# Side-chain swaps in a minibinder against a cyanobacterial DUF2288 protein

The target was a DUF2288 domain-containing protein from Cyanophyceae: MSNVRADLAEMVDVALWEWLSPHAARARVILVGANLDLVDVGVALTEDNTQLVQSWIEDGWLRHPTAEELTAWNANKEKEFTSLVVPPFVLVKIDPSSV

The starting binder had 94 residues: SVQDILDLIEDTFDELRDQLDQGNISQATYDEHTNRLRKIRDYVRKNPDGDLTKDFDDILSLAKSLAPGAPADFVKNLRMKITKKYIEVLAPLN

Predicted structure:
Amino acid sequence: MSNVRADLAEMVDVALWEWLSPHAARARVILVGANLDLVDVGVALTEDNTQLVQSWIEDGWLRHPTAEELTAWNANKEKEFTSLVVPPFVLVKIDPSSV
Amino acid sequence: SVQDILDLIEDTFDELRDQLDQGNISQATYDEHTNRLRKIRDYVRKNPDGDLTKDFDDILSLAKSLAPGAPADFVKNLRMKITKKYIEVLAPLN
Repeated sequence: MSNVRADLAEMVDVALWEWLSPHAARARVILVGANLDLVDVGVALTEDNTQLVQSWIEDGWLRHPTAEELTAWNANKEKEFTSLVVPPFVLVKIDPSSV
Repeated sequence: SVQDILDLIEDTFDELRDQLDQGNISQATYDEHTNRLRKIRDYVRKNPDGDLTKDFDDILSLAKSLAPGAPADFVKNLRMKITKKYIEVLAPLN
């Protein structure tokens, strides 16, 4: 039996910065901290769990890219991210093997 | 847009046919996946204002189910094409 978590887990895949950069310019790319599961964040967004999402933002576990990150990634648009699309956002983690 | 999804679906049909013709997937795999893809296409055509998330979920799930019976590079490239298109269409949702 599928559920929201299982459905979102199937949507986790690799995205290139080239595809993400227009959305980052519109504040739609959200970096997910190392201690958070990408799918857990997706579930919280889908279920509109605003208190949980707010707490992650306040703790620094959800954030937008910094100017330094944007500069670096715009210079290497083939950089790969583990991503999960949750419209209108794209949630991403940095692939450790990709620099 | 619905046309972006329908175009992706038609490309996927063509790629599955190419893999079958090259001997890279079995007839059974081809038949199973094209049957599922046809059902997805019918749904999209009947629901042009429907939930794009569902449509991309269905297509990506189909692509991932190919993994046991299809070349790894083909499956990876198909998954990337689907994900790229989904990200490209996000702007109209806003």

The site on the target combined an acidic stretch (Asp7, Glu10, Asp13) with nonpolar surface at Met11, Trp19 and Val85 through Val90, bordered by His23, Arg26 and Arg28. The binder faced it with helices 3 and 4, followed by a short tail loop.

Every structure and outcome here reflects a computed view of the interface rather than a lab measurement. Each variant was built on the best design so far, the incumbent, and compared with it.

## Leu60Gln + Tyr86Ala + Ala91Leu

Grafting these swaps onto the starting binder greatly improved its predicted grip. In the tail, Ala91 had only grazed the target's His23, whereas Leu91 nestled against His23, Val85 and Pro87 through Val90. On helix 3, Gln60 stayed against the target's Met11 and added a hydrogen bond to Asp13, while Ala86 on helix 4 gave up most of the tyrosine's packing.

Covering the nonpolar patch plausibly outweighed that loss, though no swap was tested alone. All three were carried forward.

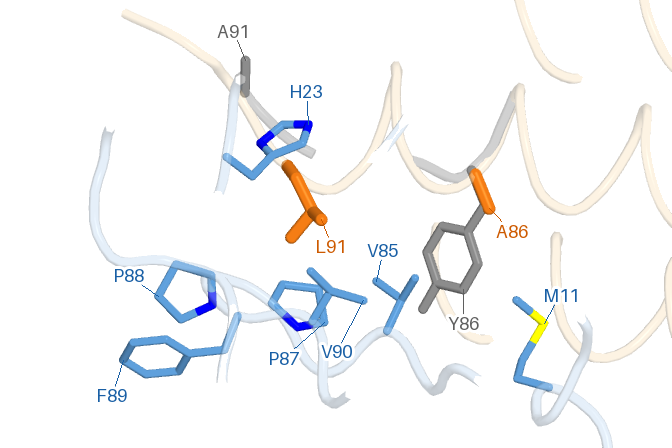
Ala91Leu and Tyr86Ala near target Met11, His23 and Val85, with old side chains gray (overlaid on the new pose), new ones orange and target residues blue. Throughout, dashed lines are the polar contacts of just the one model drawn; the discussion ignores those that don't recur across predictions.

## Ser61Glu + Ile87Val

Compared with the incumbent, this pair produced far looser predicted binding, with no reliable placement on the target. Ser61 had touched the target's Glu10, and Ile87 its Trp19. Glutamate may have been repelled by the acidic stretch, and valine offered less reach.

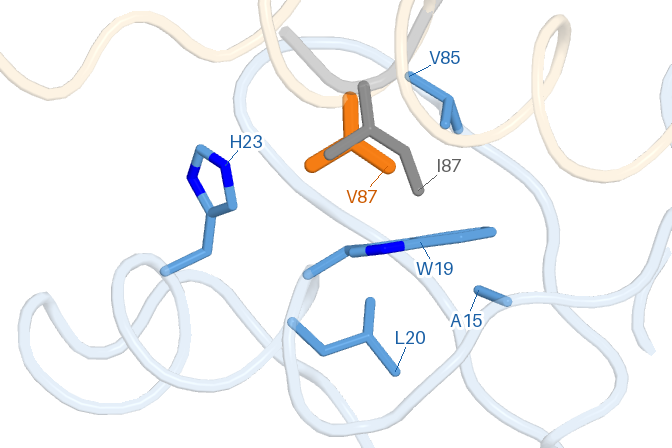
Ile87Val near target Trp19, His23 and Val85.

## Gln60Asn + Arg79Asn + Leu90Val

This variant's modelled grip was far looser than before, and its pose was uncertain. Gln60 and helix 4's Arg79 had both held the target's Asp13, the arginine through a salt bridge, while Leu90 had rested on its Val85. All three replacements were shorter and may have fallen short of those partners.

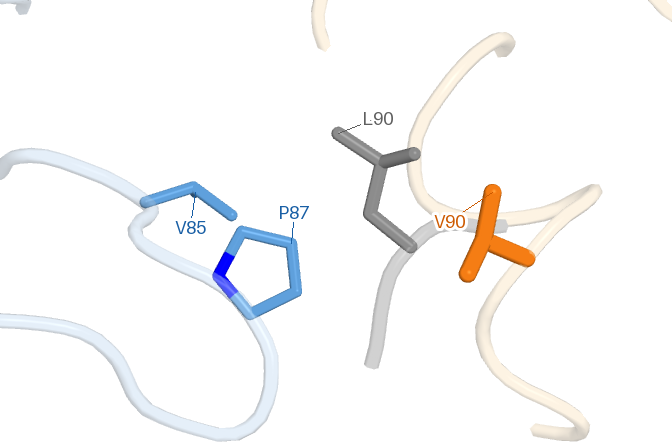
Leu90Val, overlaid on the incumbent's pose, beside target Val85 and Pro87.

## Asp57Ser + Ile87Met + Leu91Phe

In predicted binding, this variant underperformed the incumbent. Ser57 removed a negative charge beside the target's Asp7 and hydrogen-bonded to its backbone, Met87 reached beyond the target's Trp19 to Ala15, Leu20 and Val85, and Phe91 kept leucine's partners. Although binder residues Gln60 and Leu93 lost some packing, the contacts do not clearly explain the decline.

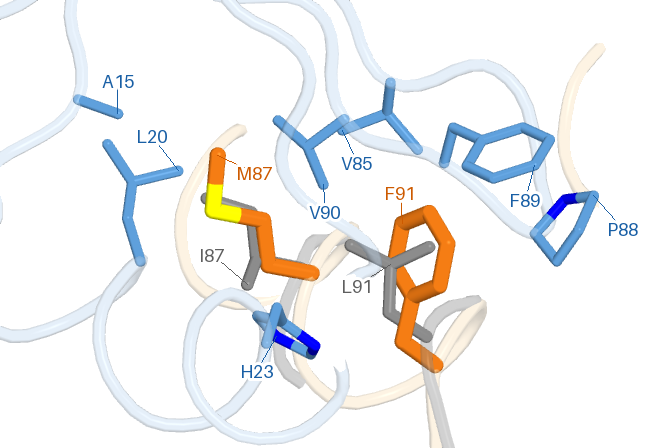
Leu91Phe and Ile87Met among target Leu20, His23, Val85 and Phe89.

## Lys64Met + Pro92Tyr

These swaps were expected to lower affinity sharply. Lys64 on helix 3 had donated hydrogen bonds to the target's backbone at Glu10 and Val12, which methionine's side chain cannot do. Tyr92 found new contacts with the target's His23 and Arg26, but neighbouring Leu91 slipped off the target's Val85 and Pro87. Either loss could have mattered.

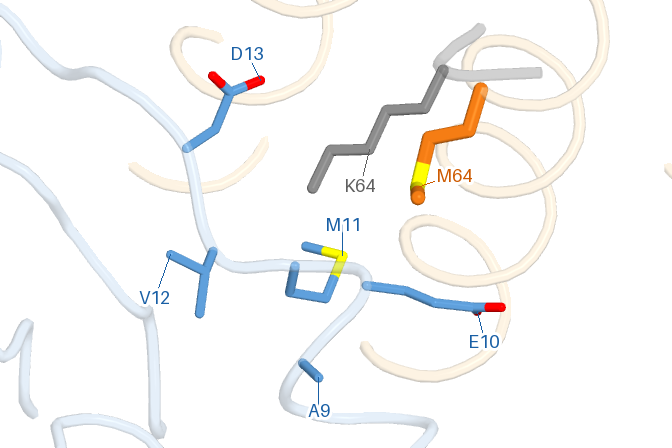
Lys64Met beside target Ala9 through Asp13.

## Gln60Arg + Arg79Asn

Adding this pair to the incumbent greatly loosened its computed grip. Arg60 took over the salt bridge to the target's Asp13, which Asn79 hardly reached, and the binder's Lys64 lost its hydrogen bonds to the target backbone. Supplying the charge from another helix apparently could not replace the original arrangement.

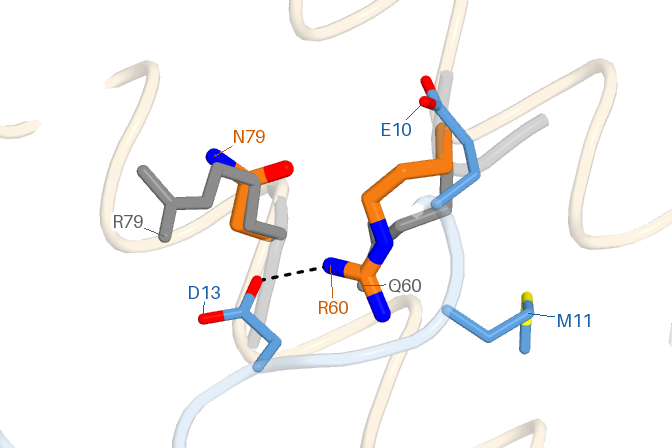
Gln60Arg and Arg79Asn around target Glu10, Met11 and Asp13.

## Thr53Met + Leu90Ile

These swaps produced tighter predicted binding than the incumbent's. Thr53 on helix 3 had just brushed the target's Pro87, whereas Met53 lay against both Val85 and Pro87. Ile90 kept leucine's contact with the target's Val85 and added Pro87. Fuller coverage of this nonpolar surface probably helped, and the variant became the incumbent.

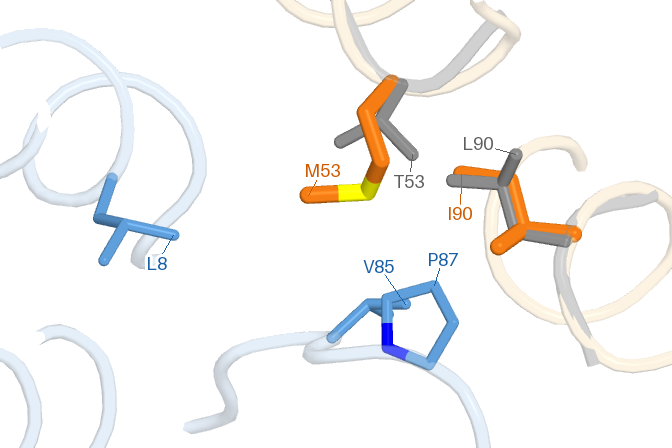
Leu90Ile and Thr53Met near target Leu8, Val85 and Pro87.

## Lys84Phe + Pro92Asp

The modelled grip was far looser than before, and no dependable pose emerged. Lys84 on helix 4 had leaned on the target's Trp19, and Pro92's backbone had hydrogen-bonded to its Arg28. A stiff ring may have fitted poorly at 84, or losing proline may have slackened the tail.

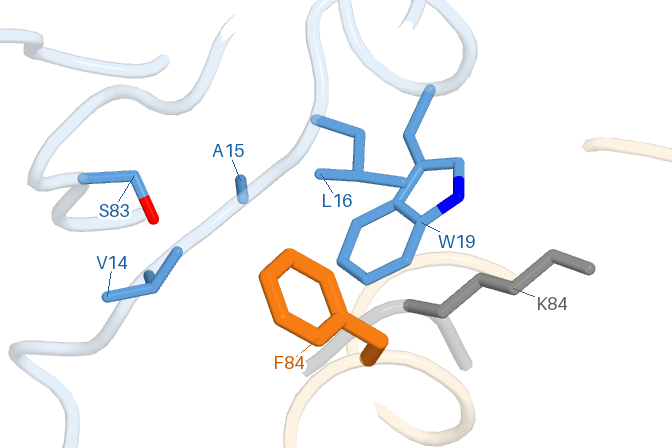
Lys84Phe, overlaid on the incumbent's pose, near target Leu16 and Trp19.

## Gln60Pro + Thr83Trp

This variant's computed binding fell far below the incumbent's, leaving its placement unresolved. Proline removed the side chain that had bonded to the target's Asp13 and may have distorted helix 3. Tryptophan may also have been too bulky where Thr83 had met the target's Trp19.

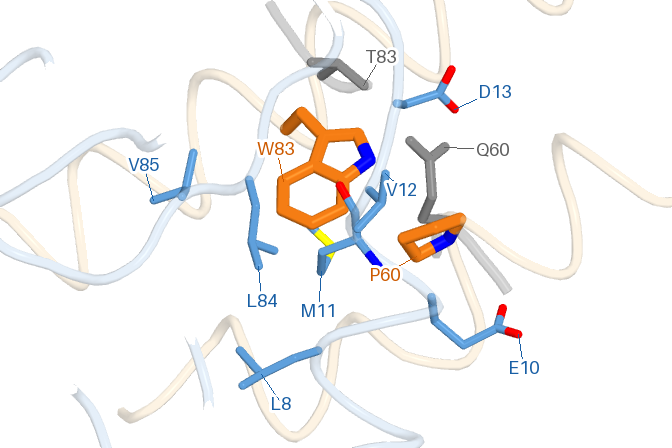
Thr83Trp and Gln60Pro, overlaid on the incumbent's pose, near target Met11, Asp13 and Val85.

## Met53Trp + Asp57Ala

This pair was expected to raise affinity. Trp53 retained methionine's contacts, extended across the target's Asp7, Leu8 and Met11, and hydrogen-bonded to its Val85 backbone. Ala57 still touched the target's Met11 but no longer held a negative charge near Asp7.

Broader packing and reduced repulsion could both have contributed, even though the binder's Asp58 now sat near that same acid. Both swaps joined the incumbent.

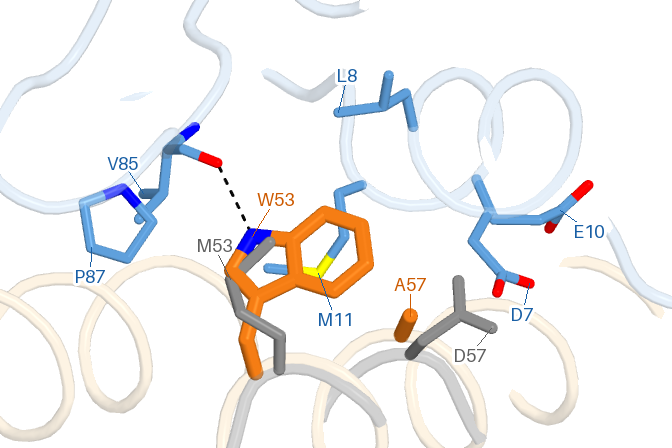
Met53Trp and Asp57Ala beside target Asp7, Leu8, Met11 and Val85.

## Arg79Lys + Ile87His

Grafting these onto the incumbent loosened its predicted grip considerably. Lys79 kept the positive charge but lost the salt bridge to the target's Asp13, suggesting that arginine's reach mattered. His87 traded isoleucine's packing on the target's Trp19 for contact with Val85 and a backbone hydrogen bond to His23.

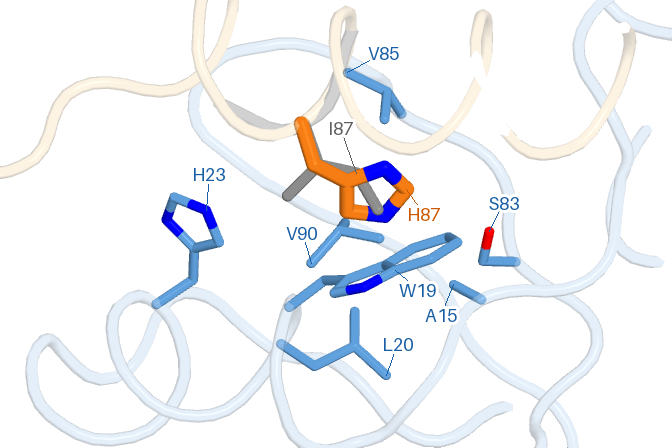
Ile87His among target Trp19, His23 and Val85.

## Lys54Gly + Lys64Leu + Arg79Lys

This trio produced far looser modelled binding, without a trustworthy pose. In the incumbent, Lys54 and Arg79 had formed salt bridges with the target's Asp7 and Asp13, and Lys64 had bonded to its backbone. Changing all three probably undermined the hold on the acidic stretch.

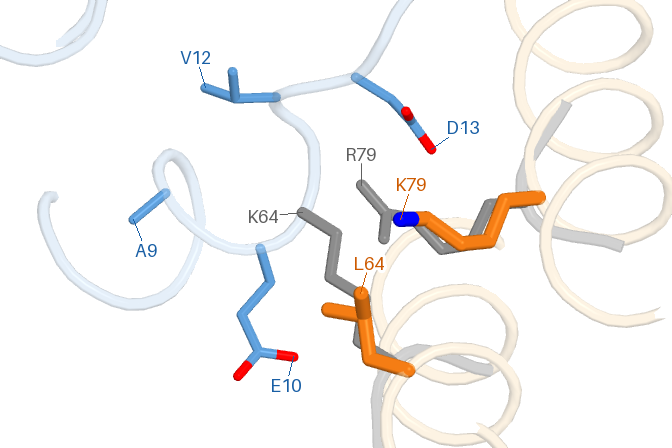
Lys64Leu and Arg79Lys near target Glu10, Val12 and Asp13.

## Trp53Tyr + Lys54Glu + Ser61Arg

This variant's predicted grip was about the same as before, so the incumbent stayed. Tyr53 reproduced tryptophan's packing and hydrogen bond. Glu54 turned a salt bridge with the target's Asp7 into a like-charge pairing, but Arg61 formed its own bridge to that residue, perhaps compensating.

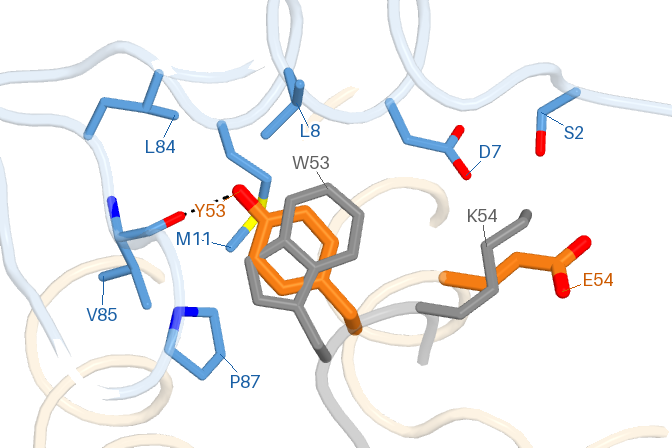
Trp53Tyr and Lys54Glu beside target Asp7, Met11 and Val85.

## Ile87Thr + Leu91Thr

In computed binding, the double threonine variant badly underperformed the incumbent. Thr87 lost contact with the target's Trp19, and Thr91 exchanged leucine's broad packing for a hydrogen bond to the target's Pro88 backbone. The binder's Leu93 also lost its contacts. Small polar side chains seemed a poor match for this greasy surface.

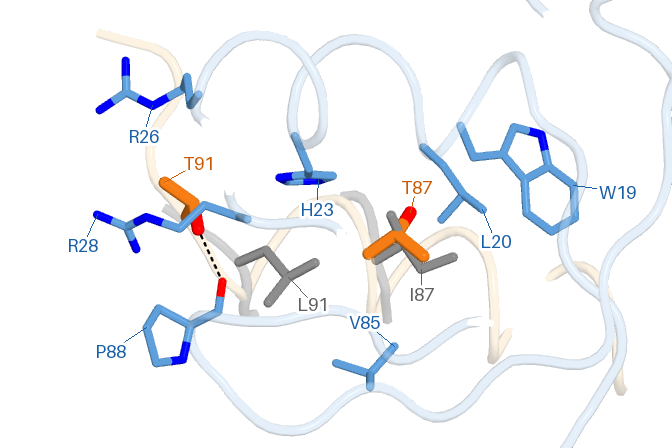
Leu91Thr and Ile87Thr near target Trp19, His23 and Pro88.

## Trp53Gln + Phe56Val

These swaps were expected to lower affinity. Gln53 preserved the hydrogen bond to the target's Val85 backbone, but its packing shrank to Met11 alone. Val56, like the phenylalanine before it, touched that same methionine. The lost aromatic surface is the likeliest explanation.

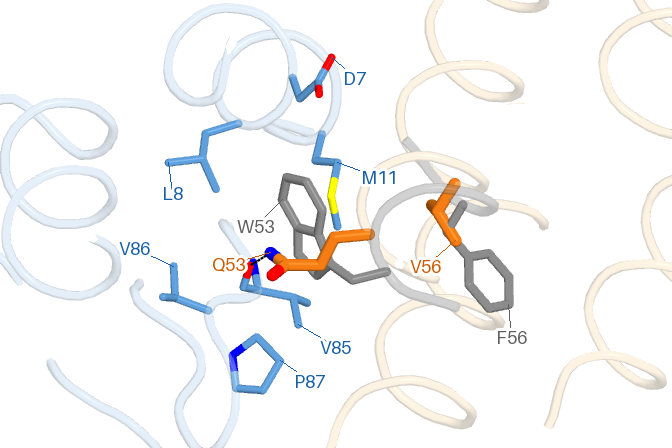
Trp53Gln and Phe56Val around target Leu8, Met11 and Val85.

## Lys64Tyr + Leu91Ala + Leu93Glu

Introducing these swaps greatly loosened the modelled grip. Tyr64 bonded to the target's backbone at Val12 but no longer at Glu10. Ala91 surrendered leucine's packing, and Glu93 only skimmed the target's Arg26 and Arg28, whereas Leu93 had engaged its His23 and Arg26. New contacts from binder residues Ile87 and Ile90 apparently could not compensate.

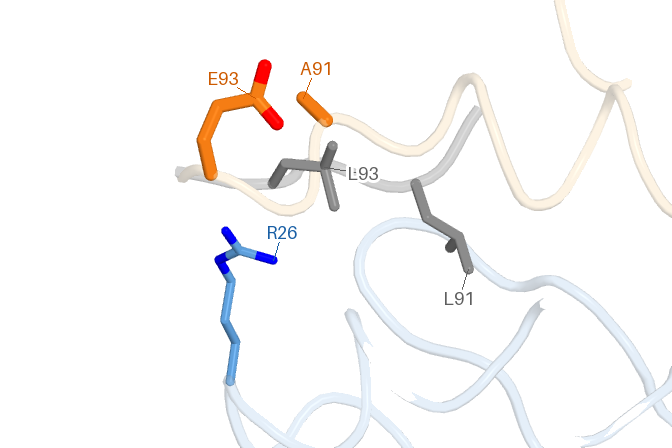
Leu91Ala and Leu93Glu near target Arg26, with the old binder overlaid on the new pose.

## Met80Ile + Lys84Ile + Ile90Gln

These helix 4 swaps produced far looser predicted binding and no settled pose. Met80 had covered the target's Leu16 and Trp19, Lys84 its Trp19, and Ile90 its Val85 and Pro87. Shorter, branched isoleucines may have fitted poorly, and glutamine brought a polar group to a nonpolar contact.

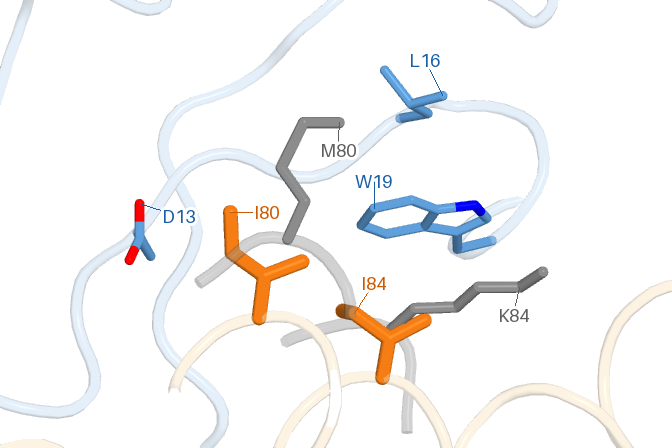
Met80Ile and Lys84Ile, overlaid on the incumbent's pose, near target Asp13, Leu16 and Trp19.

## Phe56Ile + Leu91Ser

This variant's computed grip was looser than before. Ile56 maintained contact with the target's Met11, but Ser91 left the nonpolar patch and merely brushed the target's Arg28. Leu93 also released the target's His23 and Arg26, pointing to the tail as the likely cause.

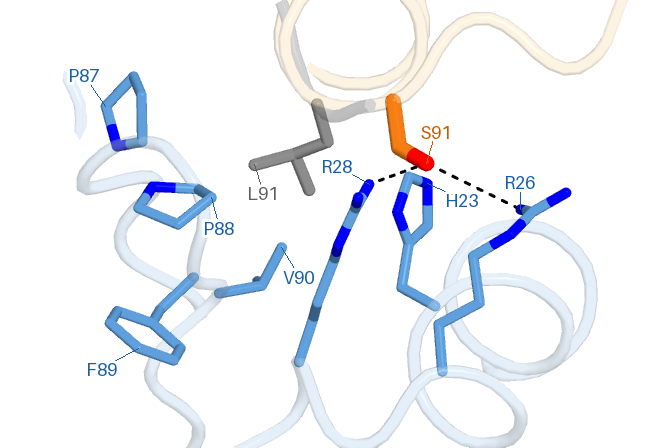
Leu91Ser near target His23, Arg28 and Pro87 through Val90.

## The best design

The top-ranked design carried Thr53Trp + Asp57Ala + Leu60Gln + Tyr86Ala + Leu90Ile + Ala91Leu and was predicted to bind far better than the start.

Its sequence was: SVQDILDLIEDTFDELRDQLDQGNISQATYDEHTNRLRKIRDYVRKNPDGDLWKDFADIQSLAKSLAPGAPADFVKNLRMKITKKAIEVILPLN

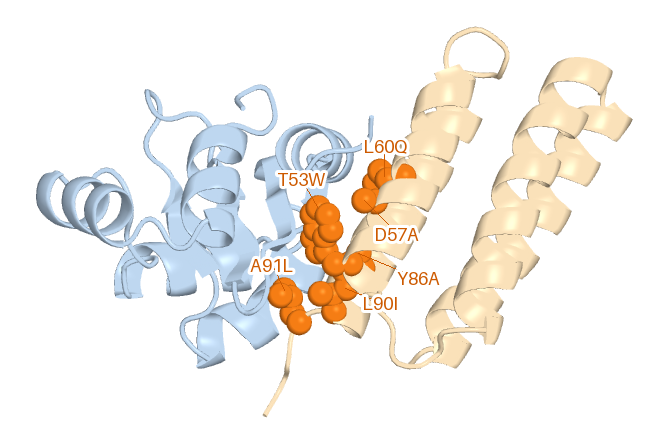
The final complex, with the target pale blue, the binder pale orange and side chains that differ from the start as orange spheres.

## What this target wants

Because swaps came in groups, preferences at single positions remain inferences. Along the target's acidic stretch, the predictions favored binder Arg79 and Gln60 for Asp13, and Lys64 for the Glu10 and Val12 backbone. Near the target's Asp7, they favored a neutral residue at binder position 57 and a positive one at 54 or 61.

On the nonpolar surface, they favored tryptophan or tyrosine at binder position 53, spanning the target's Met11, Val85 and Pro87, with binder Ile90 and Leu91 covering the adjoining patch. Binder Met80, Thr83, Lys84 and Ile87 were best left around the target's Trp19, as were Pro92 and Leu93 in the tail.

The predictions disfavored combinations that replaced the binder's Arg79, Lys64 or Ile87, put a small or polar residue at 91, or placed proline within helix 3. Hydrogen bonds generally did not appear to make up for lost packing.